Researcher: The target is a cyclophilin TM1367-like domain-containing protein from Thermofilum, possibly just one domain of it. Where does the 90-residue minibinder sit?

Modeller: On a surface made mostly of strands and loops, with aromatic, aliphatic and charged side chains. All structures and binding outcomes here are computed, not measured.

Researcher: The target sequence is: MIARVGKISRLDYARVARIALEAEWGEVEVEIPERVLREAGLALSEGDSVNVEVAKEAGSLDEWDVVMGGEVYLKASNPFRVYASLGGLQLVLKSERDYERFQVGEKVYVKLRKTR

The starting binder, our first running best, is: PEILKIPMEFKGRKFEILARVVGAKSPLTPEEIEDVKALTLEMMNFRFKEADEVGELDELIALYQAKPITGYLALSSGYHVIVEVKLKVQ

Computed backbone of the complex, before any changes:
């Protein structure tokens, strides 16, 4: 599914980019190490398009440039949010769809693929 | 595993950060331990600032009081570590 890249924050304590991805169903906010982005050839700027998938399993890695997995540790409503740790990196799913899909303790994978 | 106690103040409010390094491949040097403390404080200040800007600071504090939440740090030594973090309100 195509998402628009929104706000990008650089977090020096971890050398990560914190990226808002605006998809049709909601927002996905994810921290990705700058090194991982460089190695994957995934240069993202605000306004870019990127393919994003949020899944319960890793699946085939061959079709994705970045795949990061972790575990859901908290859910909140008003507004709907799902918080997951990807090896200490934050993933925040901001949508009713993802709130209903995931339970605390479940595995979660975020997958990115550059467009064209 | 040793729990690191790090004082934190945010907008006049006082907290104690309780941090535990997990999954380290080798023992951290004293210099690396001091780096973990400084970077954890920096991470927590950033997360607090973000939550405060959208009116969710009290909710974030409650999350950290309720259970450990992980963080990711890039030490100046080049070593990357994961920390489990809780908060105590002073």
């Amino acid at each position: 599914m195509i998402a628009r890249v929104g706000k990008i924050s650089r977090l020096d304590y971890a050398r990560v980019a914190r990226i808002a991805l605006e998809a049709e169903w909601g927002e996905v906010e994810v921290e990705i190490p700058e090194r991982v982005l460089r190695e994957a050839g995934l240069a993202l700027s605000e306004g870019d398009s990127v393919n994003v998938e949020v899944a319960k399993e890793a699946g085939s890695l061959d079709e994705w440039d970045v795949v990061m997995g972790g575990e859901v540790y908290l859910k909140a409503s008003n507004p709907f949010r799902v918080y997951a740790s990807l090896g200490g990196l934050q993933l925040v799913l901001k949508s009713e769809r993802d709130y209903e899909r995931f339970q605390v303790g479940e595995k979660v994978y975020v997958k990115l693929r550059k467009t064209r | 595993p040793e729990i690191l106690k790090i004082p934190m103040e945010f907008k006049g409010r006082k907290f104690e950060i309780l941090a535990r390094v997990v999954g380290a491949k080798s023992p951290l040097t004293p210099e690396e331990i001091e780096d973990v403390k400084a970077l954890t404080l920096e991470m927590m200040n950033f997360r607090f600032k973000e939550a405060d800007e959208v009116g969710e600071l009290d909710e974030l504090i409650a999350l950290y009081q309720a259970k450990p939440i992980t963080g990711y740090l890039a030490l100046s030594s080049g070593y990357h570590v994961i920390v489990e973090v809780k908060l105590k309100v002073q």

Would it bind better or worse after changing Arg47 to Leu, in its first helix?

Modeller: Far worse, by prediction. Arg47 rests against target Gln90, while the mutant has no reliable pose. Leucine may lack the reach and polarity this spot needs.

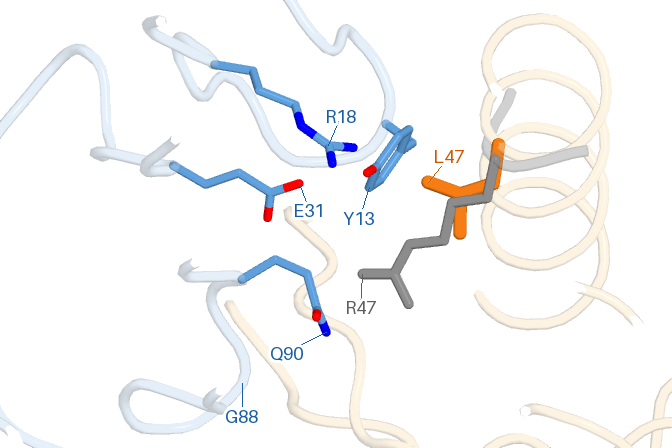
Arg47 to Leu, with the old side chain gray, the new one orange, and target Tyr13, Arg18, Glu31 and Gln90 blue. Throughout, dashed lines are the polar contacts of just the one model drawn; some don't hold up in repeat predictions, and the text doesn't count them.

Researcher: Would Leu39 to Val, in the same helix, loosen its grip?

Modeller: Yes, the predicted grip loosens. Leu39 lies against target Tyr13, and the mutant cannot be placed confidently. Valine is shorter and less suited to helices, and either could matter.

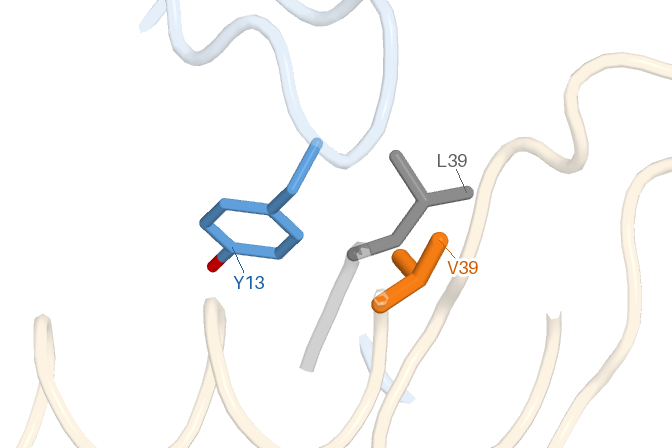
Leu39 to Val, beside target Tyr13.

Researcher: Does Phe46 to Glu, also in that helix, lose or gain affinity?

Modeller: Neither, as modelled. Packing against target Leu11 gives way to a salt bridge with target Arg18, while binder Glu56 loses its bridge to target Arg81. The gains and losses may cancel.

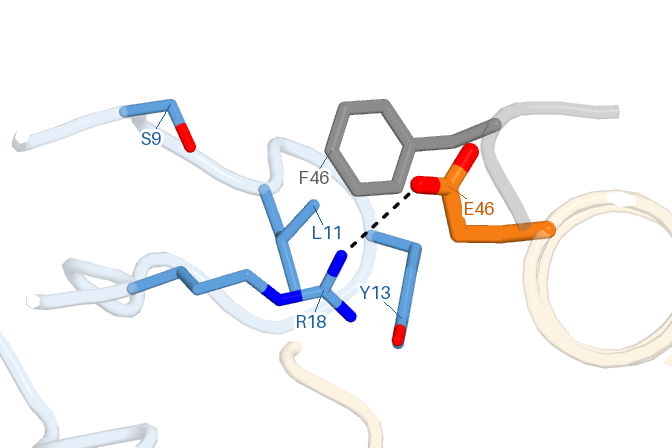
Phe46 to Glu, with target Leu11, Tyr13 and Arg18.

Researcher: Is binding better or worse with Phe46 to Asn?

Modeller: It is expected to be similar. Asparagine only grazes target Leu11, Tyr13 and Arg18, and binder His80 gains a hydrogen bond to target Arg35. Both mutants suggest the ring is dispensable.

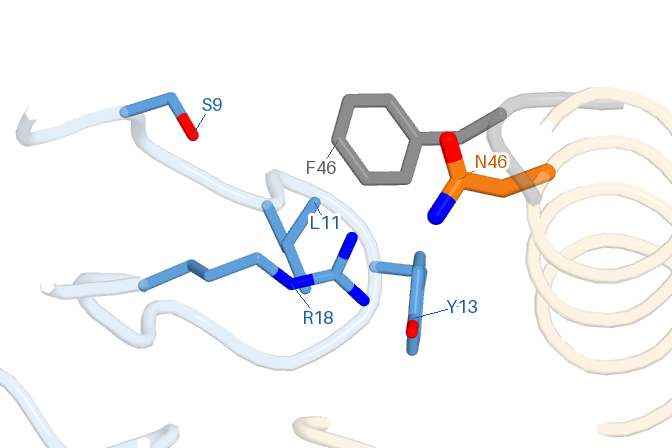
Phe46 to Asn, with target Leu11, Tyr13 and Arg18.

Researcher: Would the binder lose grip with Leu73 to Ile, in its third strand?

Modeller: No, the computed grip stays about the same. Both isomers merely brush target Tyr13 and Ala14, so their branching probably matters little.

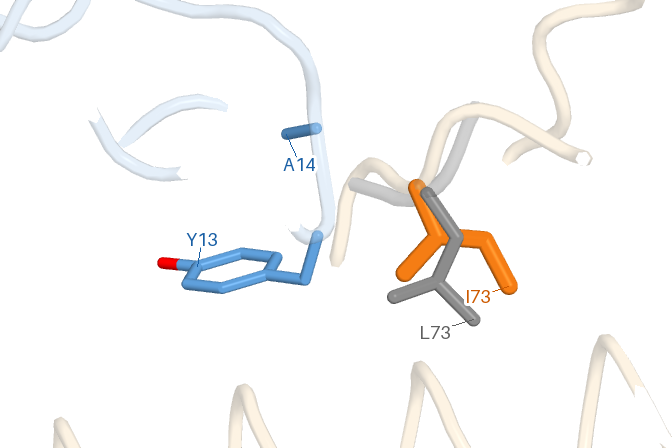
Leu73 to Ile, near target Tyr13 and Ala14.

Researcher: Does affinity rise or fall with Gly71 to Asn, on that strand?

Modeller: Predicted affinity falls. Glycine makes only glancing contact with target Gly88, and the mutant has no dependable pose. A side chain might crowd this approach or strain the backbone.

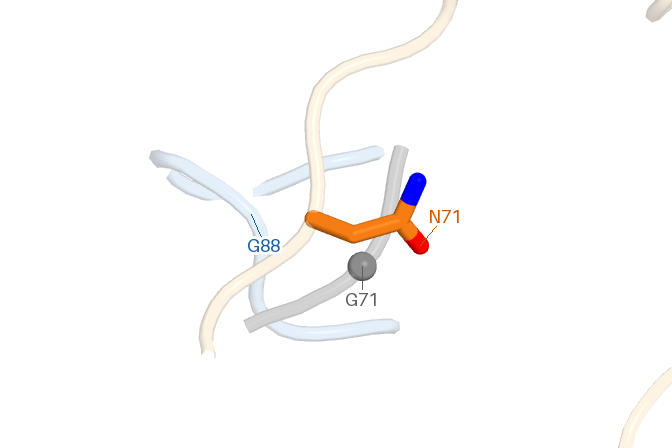
Gly71 to Asn, near target Gly88.

Researcher: Would Ile82 to Ala, in the fourth strand, bind better or worse?

Modeller: Neither, in the predictions. Contact with target Gly87 disappears, as do hydrogen bonds from binder Thr70 and Tyr72. Thr70 now leans on target Gly88, perhaps compensating. The start remains the running best.

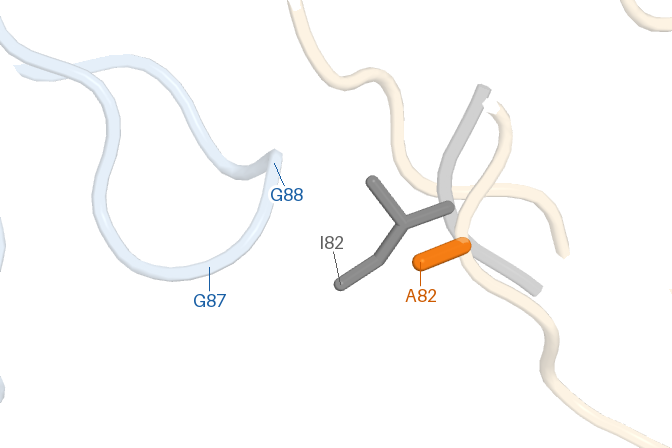
Ile82 to Ala, with target Gly87 and Gly88.

Researcher: Would changing Glu56 to Leu, in the second helix, cost any grip?

Modeller: No, the modelled grip tightens, and this becomes the running best. A salt bridge to target Arg81 is traded for packing against target Ala76 and Tyr83. Covering that nonpolar patch plausibly outweighs the ion pair.

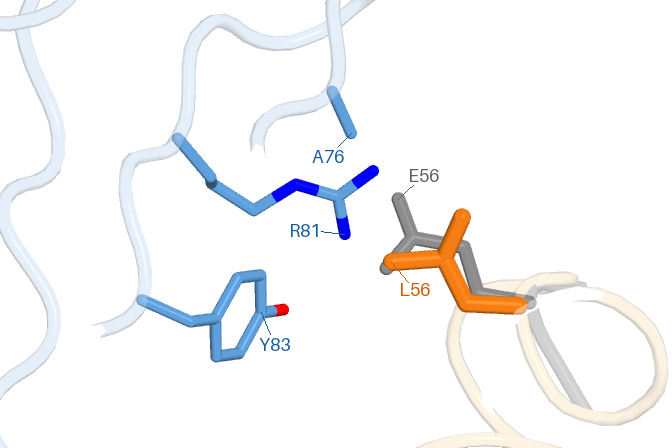
Glu56 to Leu, with the old binder laid onto the new pose, beside target Ala76, Arg81 and Tyr83.

Researcher: With Leu56 kept, does Glu42 to Phe, in the first helix, gain or lose affinity?

Modeller: It loses predicted affinity. Both side chains lie against target Tyr13, so the contacts do not explain the drop.

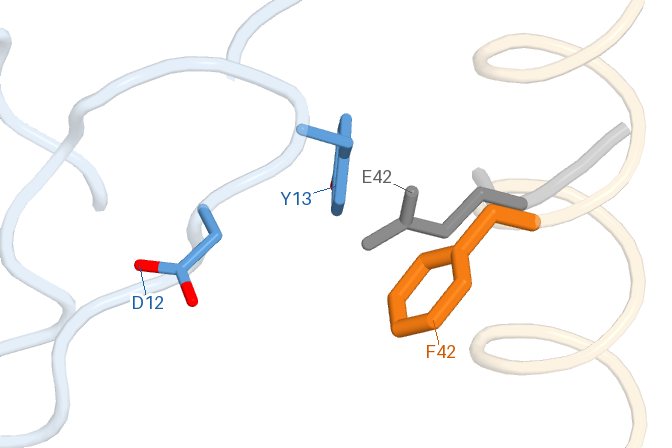
Glu42 to Phe, beside target Asp12 and Tyr13.

Researcher: Would binding be better or worse after Arg47 to Gln?

Modeller: Far worse, as computed. In the running best, Arg47 hydrogen-bonds to target Tyr13, pairs with target Glu31 and contacts target Gln90, despite the like charge of target Arg18 nearby. Neutral glutamine yields no trustworthy pose, suggesting polarity alone is insufficient.

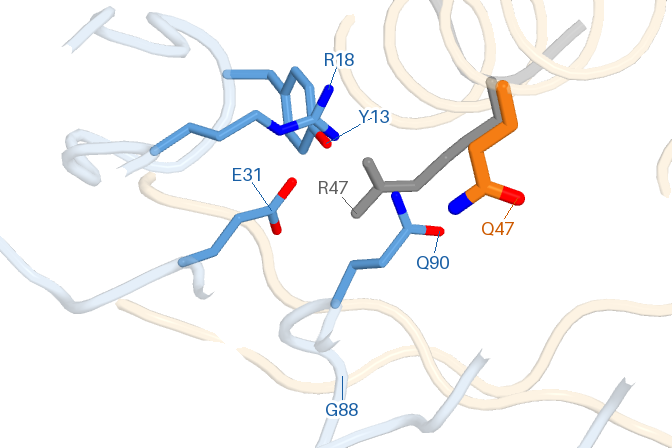
Arg47 to Gln, among target Tyr13, Arg18, Glu31 and Gln90.

Researcher: Would the Glu42 to Tyr mutant lose grip?

Modeller: Yes, its grip is predicted to loosen. Contact with target Tyr13 persists, but binder Arg47 loses its bridge to target Glu31. Phenylalanine does harm without that loss, so this position may simply prefer glutamate to a bulky ring.

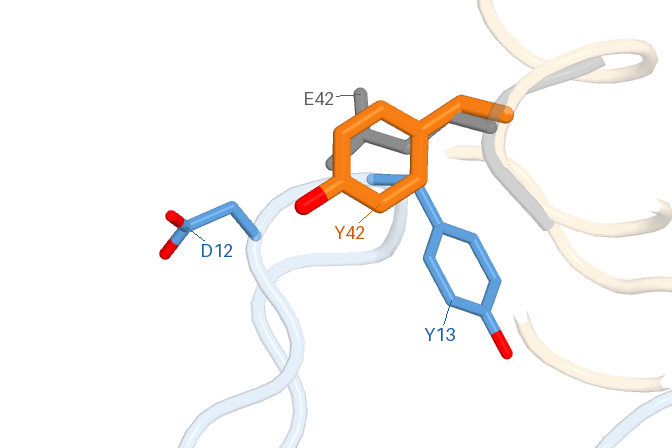
Glu42 to Tyr, beside target Asp12 and Tyr13.

Researcher: Does Arg47 to Asn lose or gain affinity against the running best?

Modeller: It loses a great deal of predicted affinity. Short, neutral asparagine cannot reproduce the salt bridge to target Glu31, and no convincing pose emerges. All three replacements point to a need for arginine's length, charge or both.

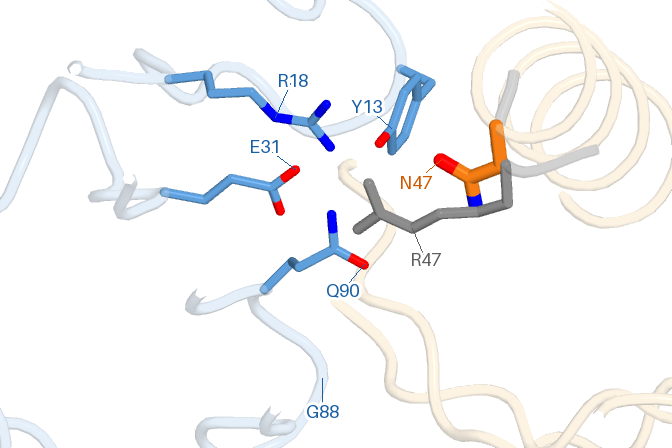
Arg47 to Asn, among target Tyr13, Arg18, Glu31 and Gln90.

Researcher: Is Glu50 to Trp, a helical turn further on, better or worse?

Modeller: Modelled binding is far worse. Tryptophan reaches target Tyr83 but gives up the salt bridge to target Arg18, and binder Arg47 loses hold of target Glu31 and Gln90. The ring seems to disrupt a network of charges.

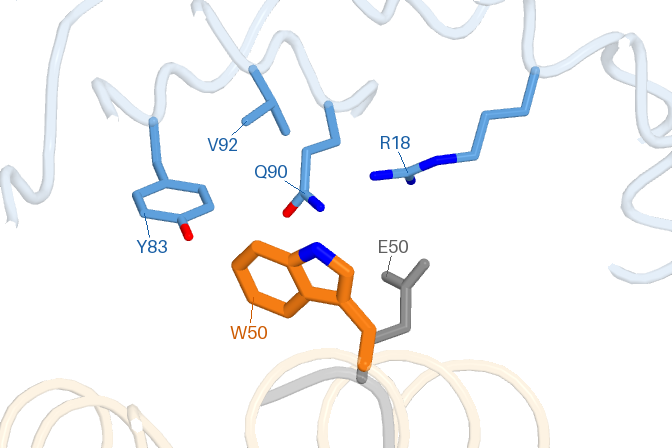
Glu50 to Trp, with target Arg18, Tyr83 and Gln90.

Researcher: Would Tyr79 to Gln, in the fourth strand, weaken the grip?

Modeller: No, the predicted grip tightens, and Gln79 joins Leu56 in the running best. Neither tyrosine nor glutamine touches the target consistently, leaving the gain unexplained by contacts.

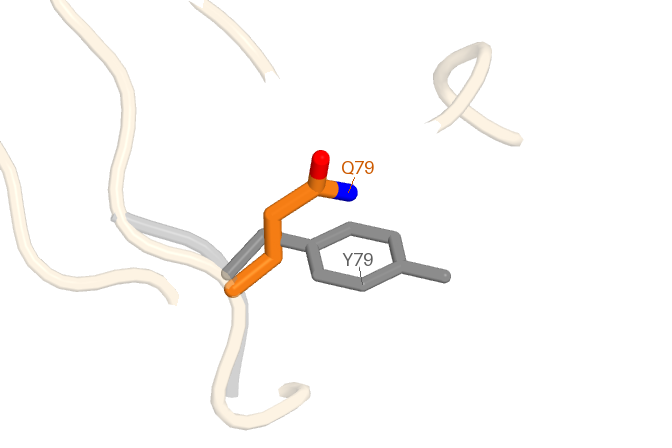
Tyr79 to Gln, with no target residue close enough to draw.

Researcher: Does Leu56 to Tyr gain or lose affinity?

Modeller: Computed affinity drops. Packing against target Ala76 and Tyr83 is lost, tyrosine only skims target Arg81, and binder Arg47 parts from target Glu31. The patch appears to suit a smaller, nonpolar side chain, and Leu56 stays.

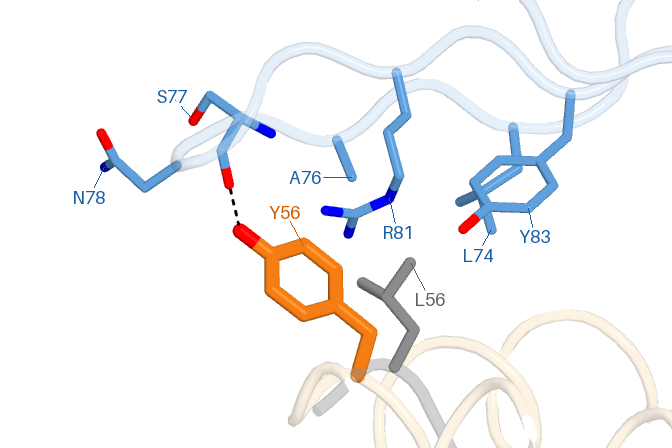
Leu56 to Tyr, with target Ala76, Arg81 and Tyr83.

Researcher: Would the binder do better or worse with Ala51 to Phe, in the first helix?

Modeller: Better, by prediction, so the change is carried forward. Alanine makes no lasting contact, whereas phenylalanine reaches target Tyr73, Leu74 and Tyr83. Filling this hydrophobic space apparently outweighs the hydrogen bonds lost by binder Arg47 and Thr70.

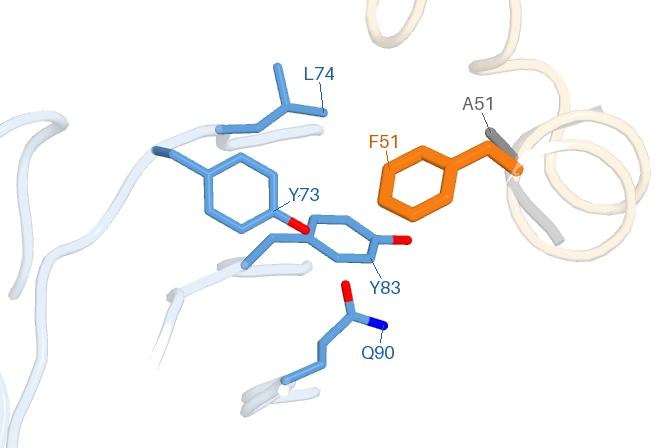
Ala51 to Phe, with target Tyr73, Leu74 and Tyr83.

Researcher: Would Lys25 to Glu, in a binder loop, loosen the hold?

Modeller: No, the expected hold is about the same. Lysine has no steady partner on the target, while glutamate pairs with target Arg35. Competition from water may leave that bridge worth little.

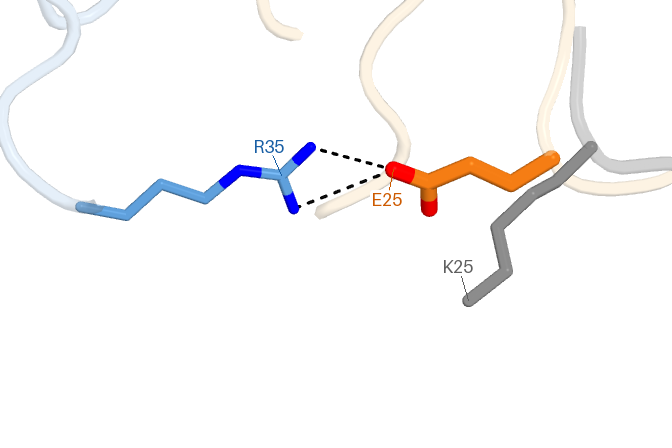
Lys25 to Glu, near target Arg35.

Researcher: Is affinity lost or gained with Thr29 to Ser, also in a loop?

Modeller: Neither, as predicted. The change removes only a methyl group, and neither residue keeps contact with the target.

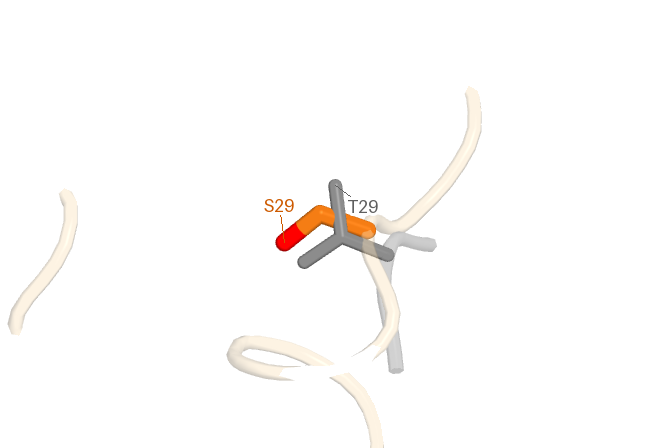
Thr29 to Ser, with no target residue near enough to show.

Researcher: Would Leu63 to Ala, in the second helix, bind better or worse?

Modeller: Modelled binding is similar, so Leu63 stays. Packing against target Tyr73 and Leu74 fades, but binder Ile69 meets that tyrosine and binder Lys67 pairs with target Glu71, possibly making up the difference.

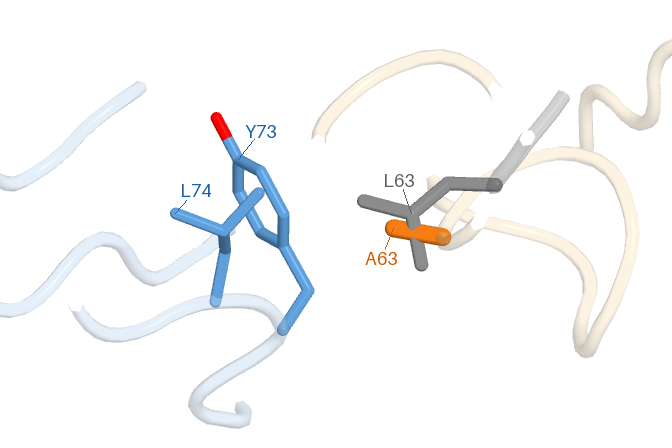
Leu63 to Ala, beside target Tyr73 and Leu74.

Researcher: Which design is best overall?

Modeller: The one combining Glu56 to Leu, Tyr79 to Gln and Ala51 to Phe. It is predicted to bind far better than the start, with a confidently modelled interface. Its sequence is: PEILKIPMEFKGRKFEILARVVGAKSPLTPEEIEDVKALTLEMMNFRFKEFDEVGLLDELIALYQAKPITGYLALSSGQHVIVEVKLKVQ

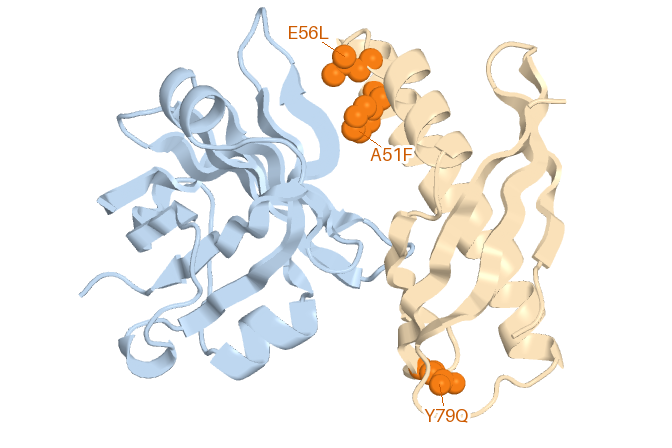
The whole final complex, with the target pale blue, the binder pale orange, and binder Phe51, Leu56 and Gln79 as orange spheres.

Researcher: What does this target want from a binder?

Modeller: The predictions favor a charged center beside a hydrophobic patch. At the center, keep binder Arg47 facing target Glu31 and Gln90, and binder Glu50 facing target Arg18. Cover the patch, target Tyr73, Leu74, Ala76 and Tyr83, with an aromatic ring at binder position 51 and an aliphatic leucine at 56.

They also favor binder Leu39 and Glu42 against target Tyr13, glycine at binder position 71, and glutamine over tyrosine at 79. Binder Tyr72 adds nonpolar packing and binder Ala74 a backbone hydrogen bond to target Tyr13, though no mutant probes either.

Binder positions 25, 29, 46, 63, 73 and 82 tolerate the changes tried, and a new salt bridge from 25 or 46 brings no predicted gain. The changes to avoid are shorter, neutral residues at 47, valine at 39, asparagine at 71, and bulky rings at 42, 50 or 56.